Interviewer: The design is a nanobody against small ribosomal subunit protein bS20.

Target sequence: MANTKSALKRVQISERNRLRNKAYKSAVRTLIKKCLVAVSAYGANPSPEGLESAQQALSEAYSKIDKAVKRNVLHRNNGARKKAGLAKALQKVSQAS

Starting nanobody: QVQLQESGGGLVQPGGSLRLSCAASGFTIRDSTLSWVRQAPGEGREWVSGIILKFGITDYADSVKGRFTIARDNVKNTLYLLMDSLKSDDTAVYYCAKNDFTFPDDDIDEFDSWGQGTQVTVSS

Here is the predicted structure of the unmutated complex.
């Protein structure tokens, strides 16, 4: 019965870890969406306040992506691609000049 | 009432080319990301390529980069996958899939709409 009790505990720990990783991915996706919404709003109605809001959302998404990579929830290359994509989105609505 | 319908699959020789189409309706383009996902027999689904429609930002899986091109026609609400230098490994059912406003991502559990799929077979 000790082996059965230990096996049950290992299953419970594994499920808890899976749910934590899923929650981390969900939080990253949420912050990416919020960033893209803010970038889109800035592009539609440019203003210094809108730019600052988009830059703040970008910084928050970057931070969460970096934490997810550190925790091995996202592969390093996946994280880098997401960050580069967010920066590219802001660049596209800002345009040089 | 999101509707996604793939077409353009078929039998092609290795090294050949094929263009897949996904007719899309029932959603706001600027609020969507579209992707191509494929499934070989007996395998899991594999994300292939995607595009954030509002920004035209594209991404590709490493296995197809340089050979496949995702493109769109906003007038026809049609997504394309232009496939060049096809290999037997590319044999699969290809699905068009939609996500909310986010990046294309290999986490396919987050897609909210799927087409029926179109078969691509690469054999000599």
């Amino acid at each position: 019965m000790a082996n059965t009790k230990s096996a049950l505990k290992r299953v419970q720990i594994s499920e808890r870890n899976r749910l934590r990783n899923k929650a981390y991915k969900s939080a990253v996706r949420t912050l990416i969406k919020k960033c893209l919404v803010a970038v889109s709003a800035y592009g539609a109605n440019p203003s210094p306040e809108g730019l600052e809001s988009a830059q703040q959302a970008l910084s928050e998404a970057y931070s969460k992506i970096d934490k997810a990579v550190k925790r091995n929830v996202l592969h390093r290359n996946n994280g880098a691609r997401k960050k580069a994509g967010l920066a590219k989105a802001l660049q596209k609505v800002s345009q040089a000049s | 009432q999101v509707q996604l319908q793939e077409s353009g699959g078929g039998l092609v020789q290795p090294g050949g080319s094929l263009r897949l189409s996904c007719a899309a309706s029932g959603f706001t383009i600027r609020d969507s990301t579209l992707s191509w996902v494929r499934q070989a027999p007996g395998e899991g689904r594999e994300w292939v390529s995607g595009i954030i429609l509002k920004f035209g930002i594209t991404d590709y899986a490493d296995s197809v980069k340089g050979r496949f091109t995702i493109a769109r026609d906003n007038v026809k609400n049609t997504l394309y996958l232009l496939m060049d230098s096809l290999k037997s490994d590319d044999t699969a059912v290809y699905y068009c899939a939609k996500n909310d406003f986010t990046f294309p991502d290999d986490d396919i559990d987050e897609f909210d709409s799927w087409g029926q799929g179109t078969q691509v077979t690469v054999s000599s």

How does it sit on the target?

Designer: Every structure and binding effect here is computed, not measured, and numbering is sequential along each chain rather than by an antibody scheme. The nanobody lies across target helices where basic residues surround a hydrophobic patch. In CDR2, Phe55 rests on target Leu36, Val39, Ala89 and Val93, with a backbone hydrogen bond to Lys92. Ile57 lies against target Lys88, Ala89 and Lys92, and Lys54 hydrogen-bonds to target Ser40. Asp59 and framework Asp62 form salt bridges with target Arg81, although framework Lys65 puts a like charge nearby.

In CDR3, Phe101 covers target Leu36, Val37 and Ser40, while Phe103 meets target Ile32, Lys82, Gly85 and Leu86. Asp105 pairs with target Lys82, and Glu110 leans on target Arg29.

Interviewer: What does Ile57Pro/Phe101Tyr do to the nanobody?

Designer: It is predicted to weaken binding greatly. No reliable pose emerges, so the fate of the contacts around target Ala89 and Leu36 is unknown. Proline could distort CDR2, and the added hydroxyl may suit a hydrophobic surface poorly.

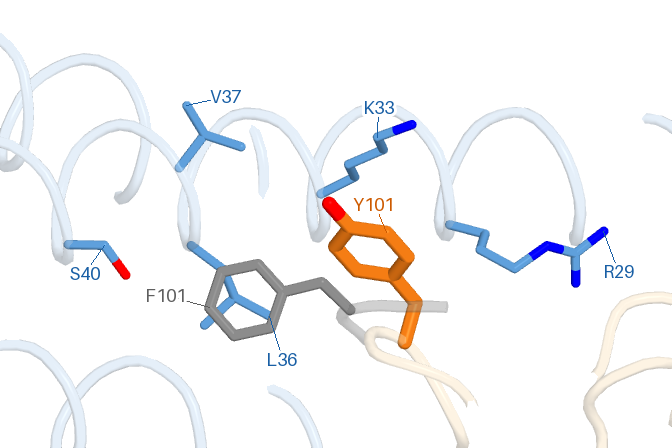
Phe101Tyr near target Leu36, Val37 and Ser40, with the old side chain in gray, the new one in orange and target residues in blue. Only one of the repeated predictions is pictured each time, with dashes for its possible hydrogen bonds; the description keeps to bonds found in a majority of the models.

Interviewer: And Phe55Ile/Ile57His?

Designer: Computed binding goes down from the start, and the binder's placement is uncertain. Isoleucine probably covers less of the patch around target Leu36 than a ring does, while histidine brings polarity beside target Ala89.

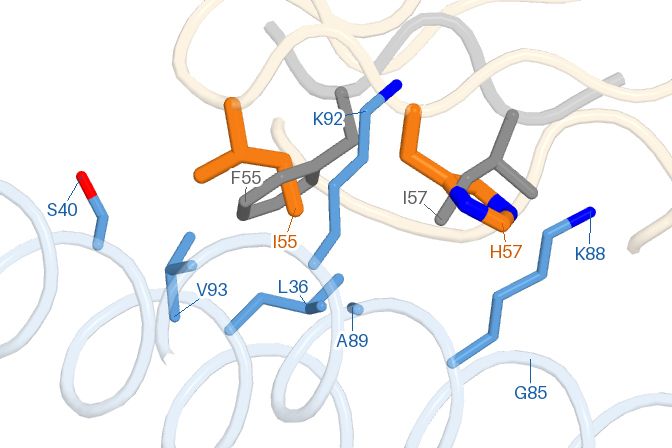
Phe55Ile/Ile57His with target Leu36, Ala89, Lys92 and Val93.

Interviewer: How does Ile57Gln/Glu110Asp fare?

Designer: It is a poorer predicted binder than the start, with no dependable structure. Glutamine may be too polar for the surface around target Ala89, or the shorter aspartate may fit less well against target Arg29.

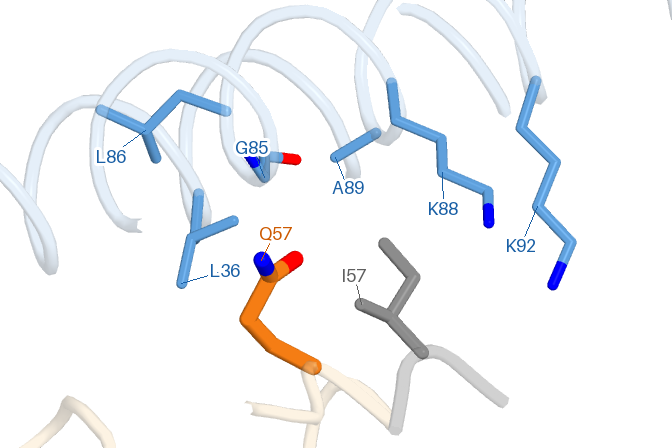
Ile57Gln beside target Lys88, Ala89 and Lys92.

Interviewer: What about Asn99Glu/Phe103Tyr?

Designer: Computed binding rises sharply, making this the best design so far, and both substitutions carry forward. Asn99 only grazes target Arg29, whereas Glu99 forms a salt bridge with it, as binder Asp107 now does too. Tyr103 stays on target Lys82 and Gly85 but exchanges Ile32 and Leu86 for Arg81. Better charge pairing and a more polar ring on this basic edge could both help, but their shares can't be separated.

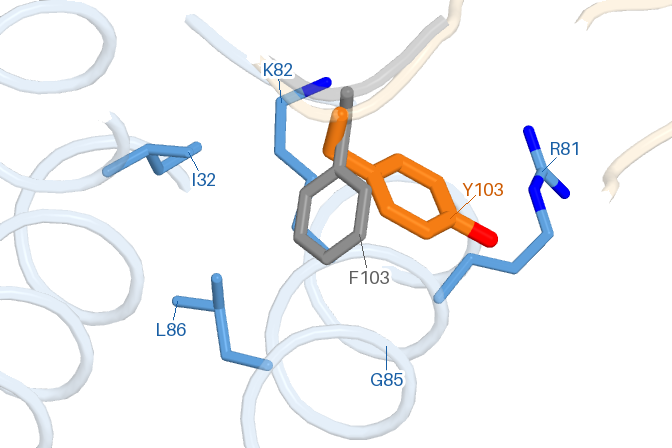
Phe103Tyr among target Ile32, Arg81, Lys82, Gly85 and Leu86.

Interviewer: On that background, what comes of Phe55Tyr/Phe101Arg?

Designer: The variant is much less likely to bind, by the model, which cannot place it with confidence. Both phenylalanines touch target Leu36 beforehand. A hydroxyl may be costly to bury there, and arginine adds positive charge against an already basic target.

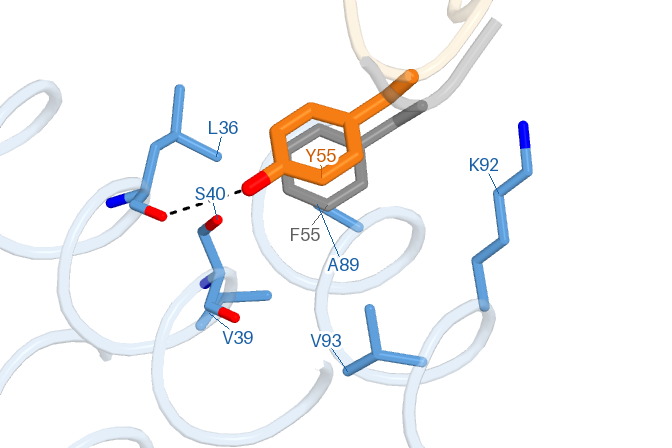
Phe55Tyr with target Leu36, Val39, Ala89 and Val93.

Interviewer: And Phe55Thr/Gly56Arg?

Designer: The calculation strongly disfavors it. Neither new residue keeps a stable contact, and the binder shifts, losing Lys54's hydrogen bond to target Ser40 and Ile57's hold on target Lys88 and Ala89. Threonine is probably too small to replace the ring, and arginine may be repelled by target Lys92, which Gly56 just brushes.

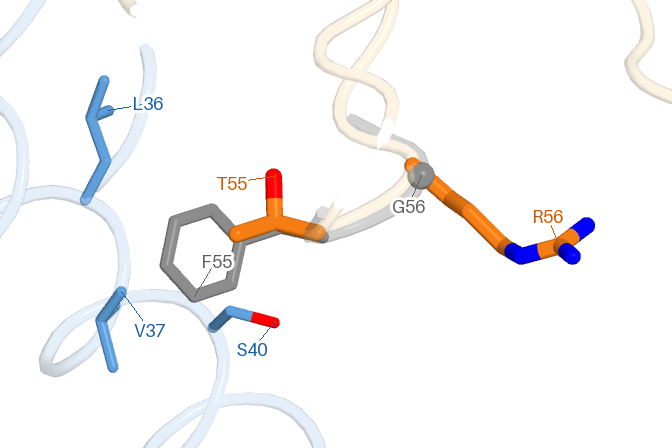
Phe55Thr/Gly56Arg near target Leu36, Val37 and Ser40, with the old binder laid onto the new pose.

Interviewer: What happens with Lys54Ile/Tyr103Phe?

Designer: Predicted binding falls steeply. Isoleucine's side chain cannot make Lys54's hydrogen bond and hardly reaches target Ser40. Phe103 keeps target Lys82 and Gly85 but leaves Arg81, and a salt bridge between binder Asp100 and target Lys33 also goes. Removing either polar side-chain group could be responsible.

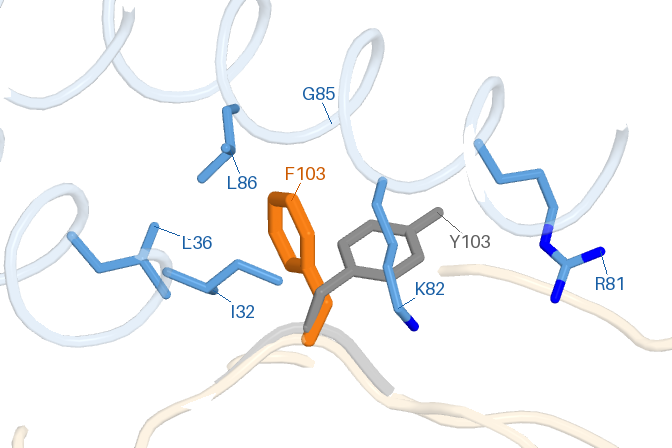
Tyr103Phe beside target Arg81, Lys82 and Gly85.

Interviewer: How about Phe55Thr/Asp100Tyr?

Designer: It is predicted to weaken binding. The nanobody sits differently, with Thr55 making no lasting contact. Tyr100 gives up aspartate's salt bridge with target Lys33 and lies against target His75, Asn77 and Asn78, hydrogen-bonding to the asparagines. Those contacts apparently don't make up for the original arrangement.

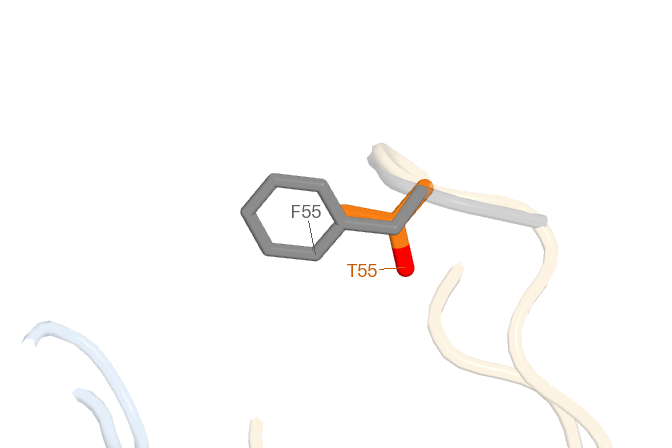
Phe55Thr, with the old binder superimposed on the new pose.

Interviewer: And Lys54Thr/Tyr103Glu?

Designer: That is a far poorer predicted binder, without a trustworthy pose. Threonine may be too short to reach target Ser40. Glutamate might seem suited to target Arg81 and Lys82, but it lacks the broad ring that tyrosine lays against them.

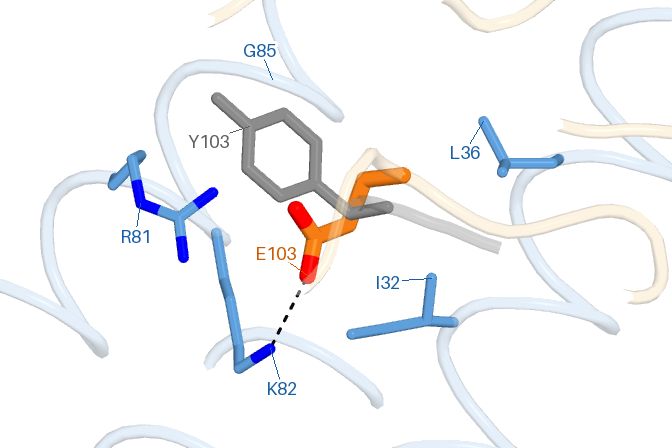
Tyr103Glu near target Arg81, Lys82 and Gly85.

Interviewer: What does Asp100Glu/Tyr103Lys give?

Designer: A large drop in computed binding. The nanobody adopts another pose, where neither new residue engages the target consistently. Glutamate keeps the charge but not the salt bridge with target Lys33, and lysine may be repelled where the ring lay on target Arg81 and Lys82.

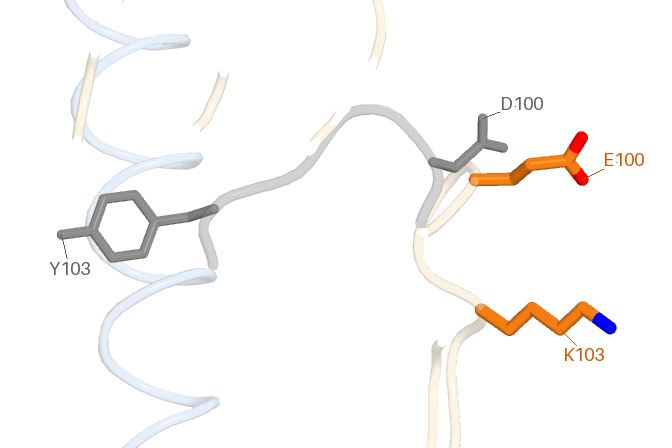
Asp100Glu/Tyr103Lys, with the old binder overlaid on the new pose.

Interviewer: And Tyr103Phe/Glu110Asp?

Designer: It is heavily disfavored by the calculation. The local contacts don't explain why: the ring still meets target Arg81, Lys82 and Gly85, and the acid still pairs with target Arg29. Elsewhere, binder Asp106 gains a hydrogen bond to target Asn78, but binder Asp100 and Asp107 lose their salt bridges to target Lys33 and Arg29. The cost may therefore be spread along CDR3.

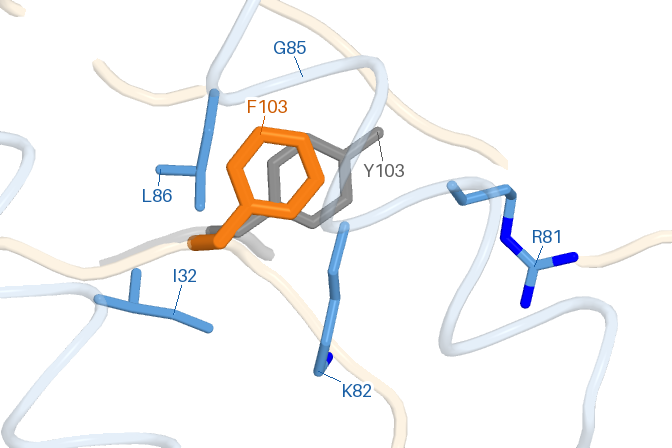
Tyr103Phe with target Ile32, Arg81, Lys82, Gly85 and Leu86.

Interviewer: How does Phe55Leu/Asp105Glu compare?

Designer: Computed binding goes down. Leu55 retains target Ser40 and the backbone hydrogen bond to Lys92, but loses Leu36, Val39, Ala89 and Val93, a plausible cause. Glu105 preserves the salt bridge with target Lys82. Hydrogen bonds appear elsewhere to target Lys92 and Asn78, while binder Asp100 and Asp107 lose their salt bridges.

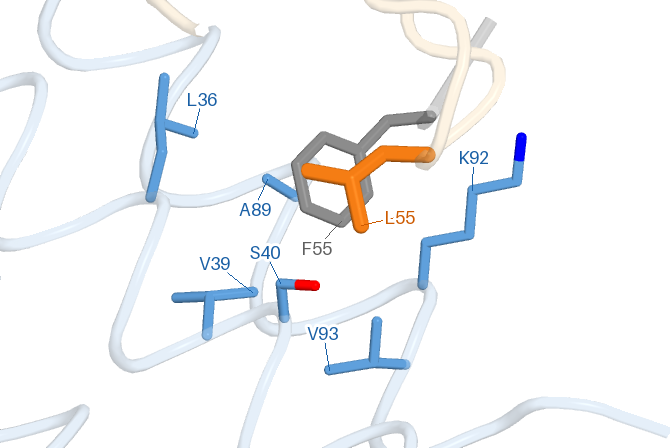
Phe55Leu among target Leu36, Val39, Ser40, Ala89, Lys92 and Val93.

Interviewer: What about Thr102Asn/Asp105Lys?

Designer: By the model, it is less likely to bind. Asn102 settles against target Arg29 and Lys33, where threonine makes only glancing contact with the target. Lys105, however, trades a salt bridge with target Lys82 for a place beside the like-charged target Arg29, and binder Asp100 and Asp107 lose their pairings. The charge reversal may outweigh the added packing.

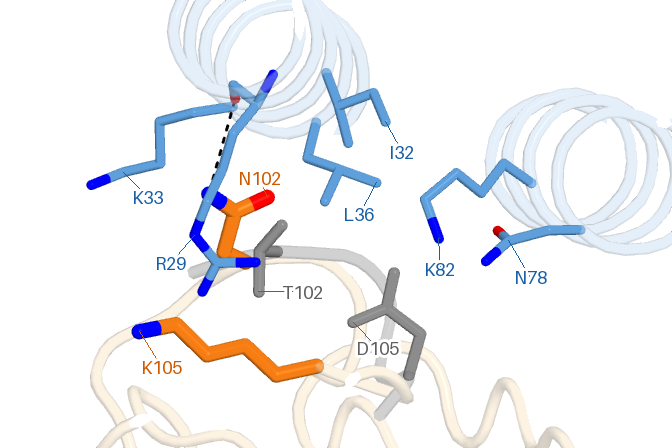
Thr102Asn/Asp105Lys near target Arg29, Lys33 and Lys82.

Interviewer: And Gly56Asp/Asp59Gly?

Designer: It is predicted to weaken binding severely, and the pose is unresolved. Glycine cannot replace Asp59's salt bridge with target Arg81. An acid at 56 could in principle pair with target Lys92, but the loop may need glycine's backbone freedom there.

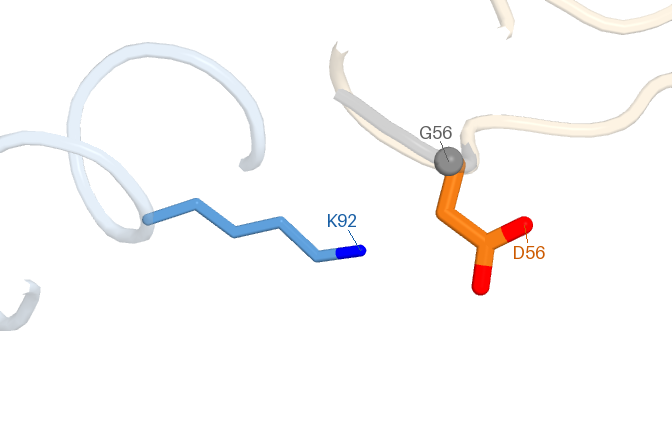
Gly56Asp beside target Lys92.

Interviewer: What comes of Leu53Val/Glu110Gly?

Designer: Computed binding goes up, so both substitutions join the best design so far. Position 53 has no persistent target contact with either side chain. Gly110 gives up glutamate's salt bridge and only skims target Arg29, while binder Asp100 gains packing against target Lys33. The contacts don't readily explain the gain, though the loops may settle more comfortably.

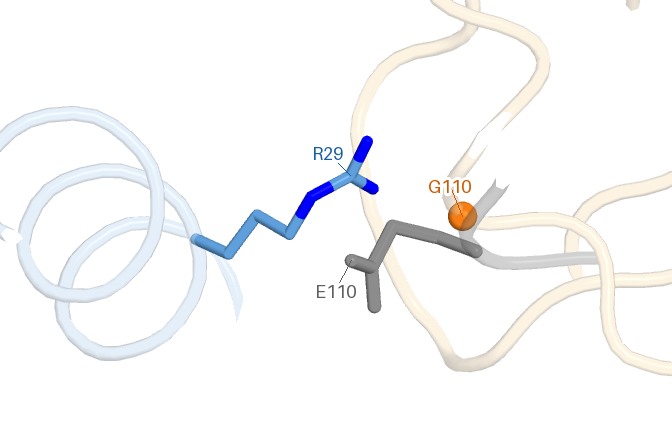
Glu110Gly beside target Arg29.

Interviewer: From there, what does Ile52Arg/Glu99Met do?

Designer: It makes a much poorer predicted binder, with no reliable placement. Arginine puts a charge where Ile52 touches hydrophobic target Leu36, and methionine cannot reproduce Glu99's salt bridge with target Arg29. Either could be costly.

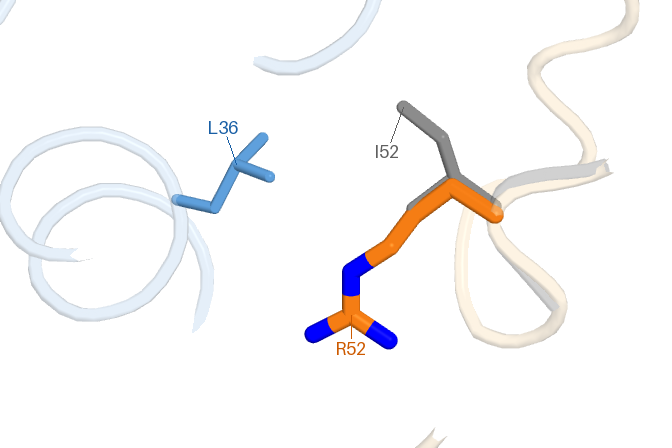
Ile52Arg near target Leu36, with the variant laid onto the earlier design's pose.

Interviewer: And Asp59Ile/Tyr103Lys?

Designer: Computed binding drops a long way. The nanobody moves, with Ile59 against target Arg16, Leu19 and Arg20, and Lys103 making a backbone hydrogen bond to target Arg18. Both replaced residues engage target Arg81, so losing the acid and the ring together may undo the hold on that region.

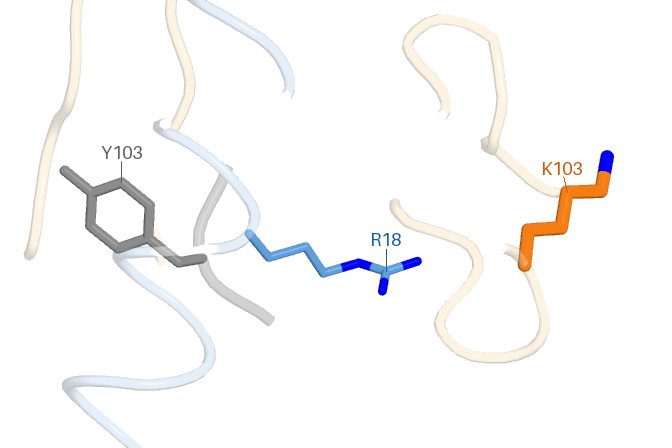
Tyr103Lys near target Arg18, with the old binder laid onto the new pose.

Interviewer: How about Phe101Leu/Ile108Leu?

Designer: It is predicted to strengthen binding, and the best design so far takes up both substitutions. Leu101 keeps target Leu36 but lets go of Val37, position 108 has no stable contact before or after, and binder Asp107 loses its salt bridge with target Arg29. Leucine may fit this hydrophobic spot more easily, but the contacts alone don't account for the result.

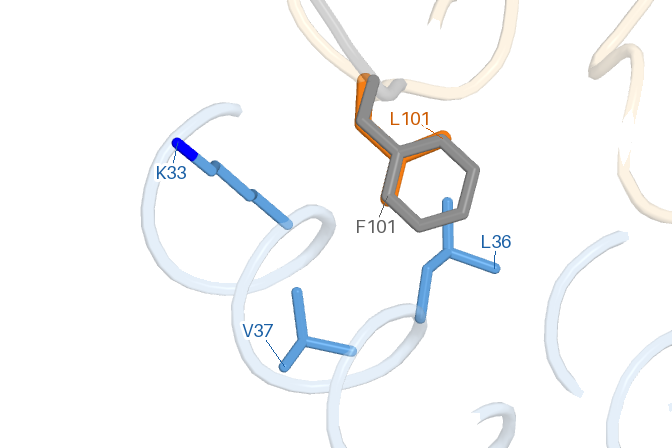
Phe101Leu with target Lys33, Leu36 and Val37.

Interviewer: And Ile57Leu/Leu101Tyr?

Designer: The calculation disfavors it by a wide margin, for no reason evident in the contacts. Leu57 touches the same target residues as isoleucine, Tyr101 adds target Val37 to Leu36, and binder Asp107 regains its salt bridge. Altered branching at 57 or a poorly accommodated hydroxyl at 101 might be the cause.

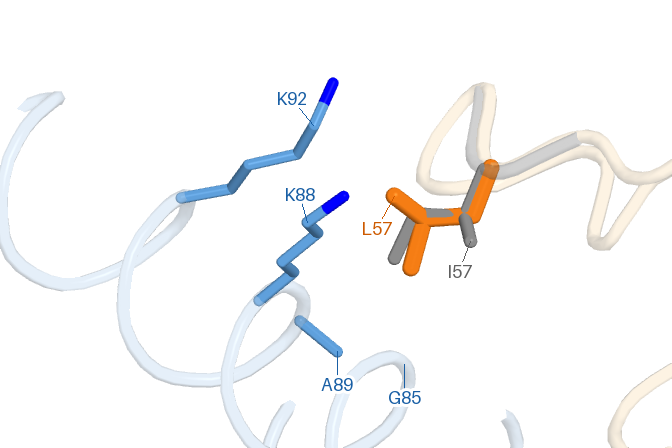
Ile57Leu beside target Gly85, Lys88, Ala89 and Lys92.

Interviewer: Which design is best overall?

Designer: The one carrying Leu53Val/Asn99Glu/Phe101Leu/Phe103Tyr/Ile108Leu/Glu110Gly. It is a far better predicted binder than the start, and its interface is modelled with confidence.

Its sequence is: QVQLQESGGGLVQPGGSLRLSCAASGFTIRDSTLSWVRQAPGEGREWVSGIIVKFGITDYADSVKGRFTIARDNVKNTLYLLMDSLKSDDTAVYYCAKEDLTYPDDDLDGFDSWGQGTQVTVSS

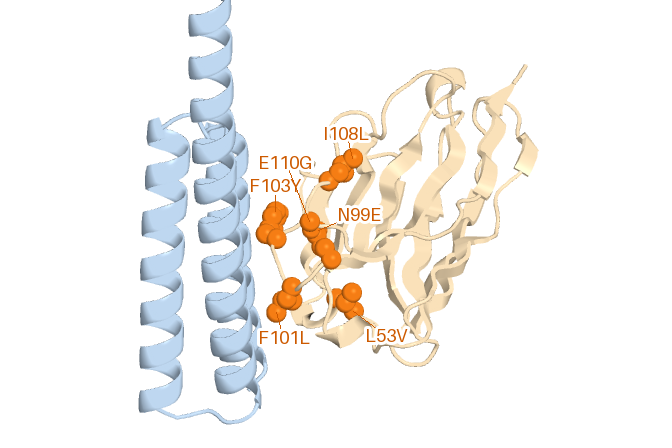
The whole final complex, with the target in pale blue, the binder in pale orange and side chains that differ from the start as orange spheres.

Interviewer: So what does this target want from a binder?

Designer: The predictions favor a hydrophobic center ringed by acids, though the substitutions come in pairs, so each position's preference is an inference. At the center, binder Phe55 covers target Leu36, Val39, Ala89 and Val93, and every variant replacing it has lower computed binding, as does every variant replacing Ile57. Nonpolar binder Ile52 and Leu101 add cover over target Leu36. At the edges, the favored design has Tyr103's ring against target Arg81, Lys82 and Gly85, and Lys54 hydrogen-bonding to target Ser40.

Around these, the predictions favor acids matched to the target's bases: binder Asp59 and Asp62 for Arg81, Glu99 for Arg29, Asp100 for Lys33 and Asp105 for Lys82. Not every salt bridge is needed, since those from binder positions 107 and 110 disappear in favored variants.

The calculation disfavors variants that put positive charge at binder positions 52, 56, 101, 103 or 105, shrink or add polarity to Phe55, replace Gly56 or Tyr103, or place tyrosine at 101. Even conservative substitutions that keep their own contacts can come with much weaker predicted binding.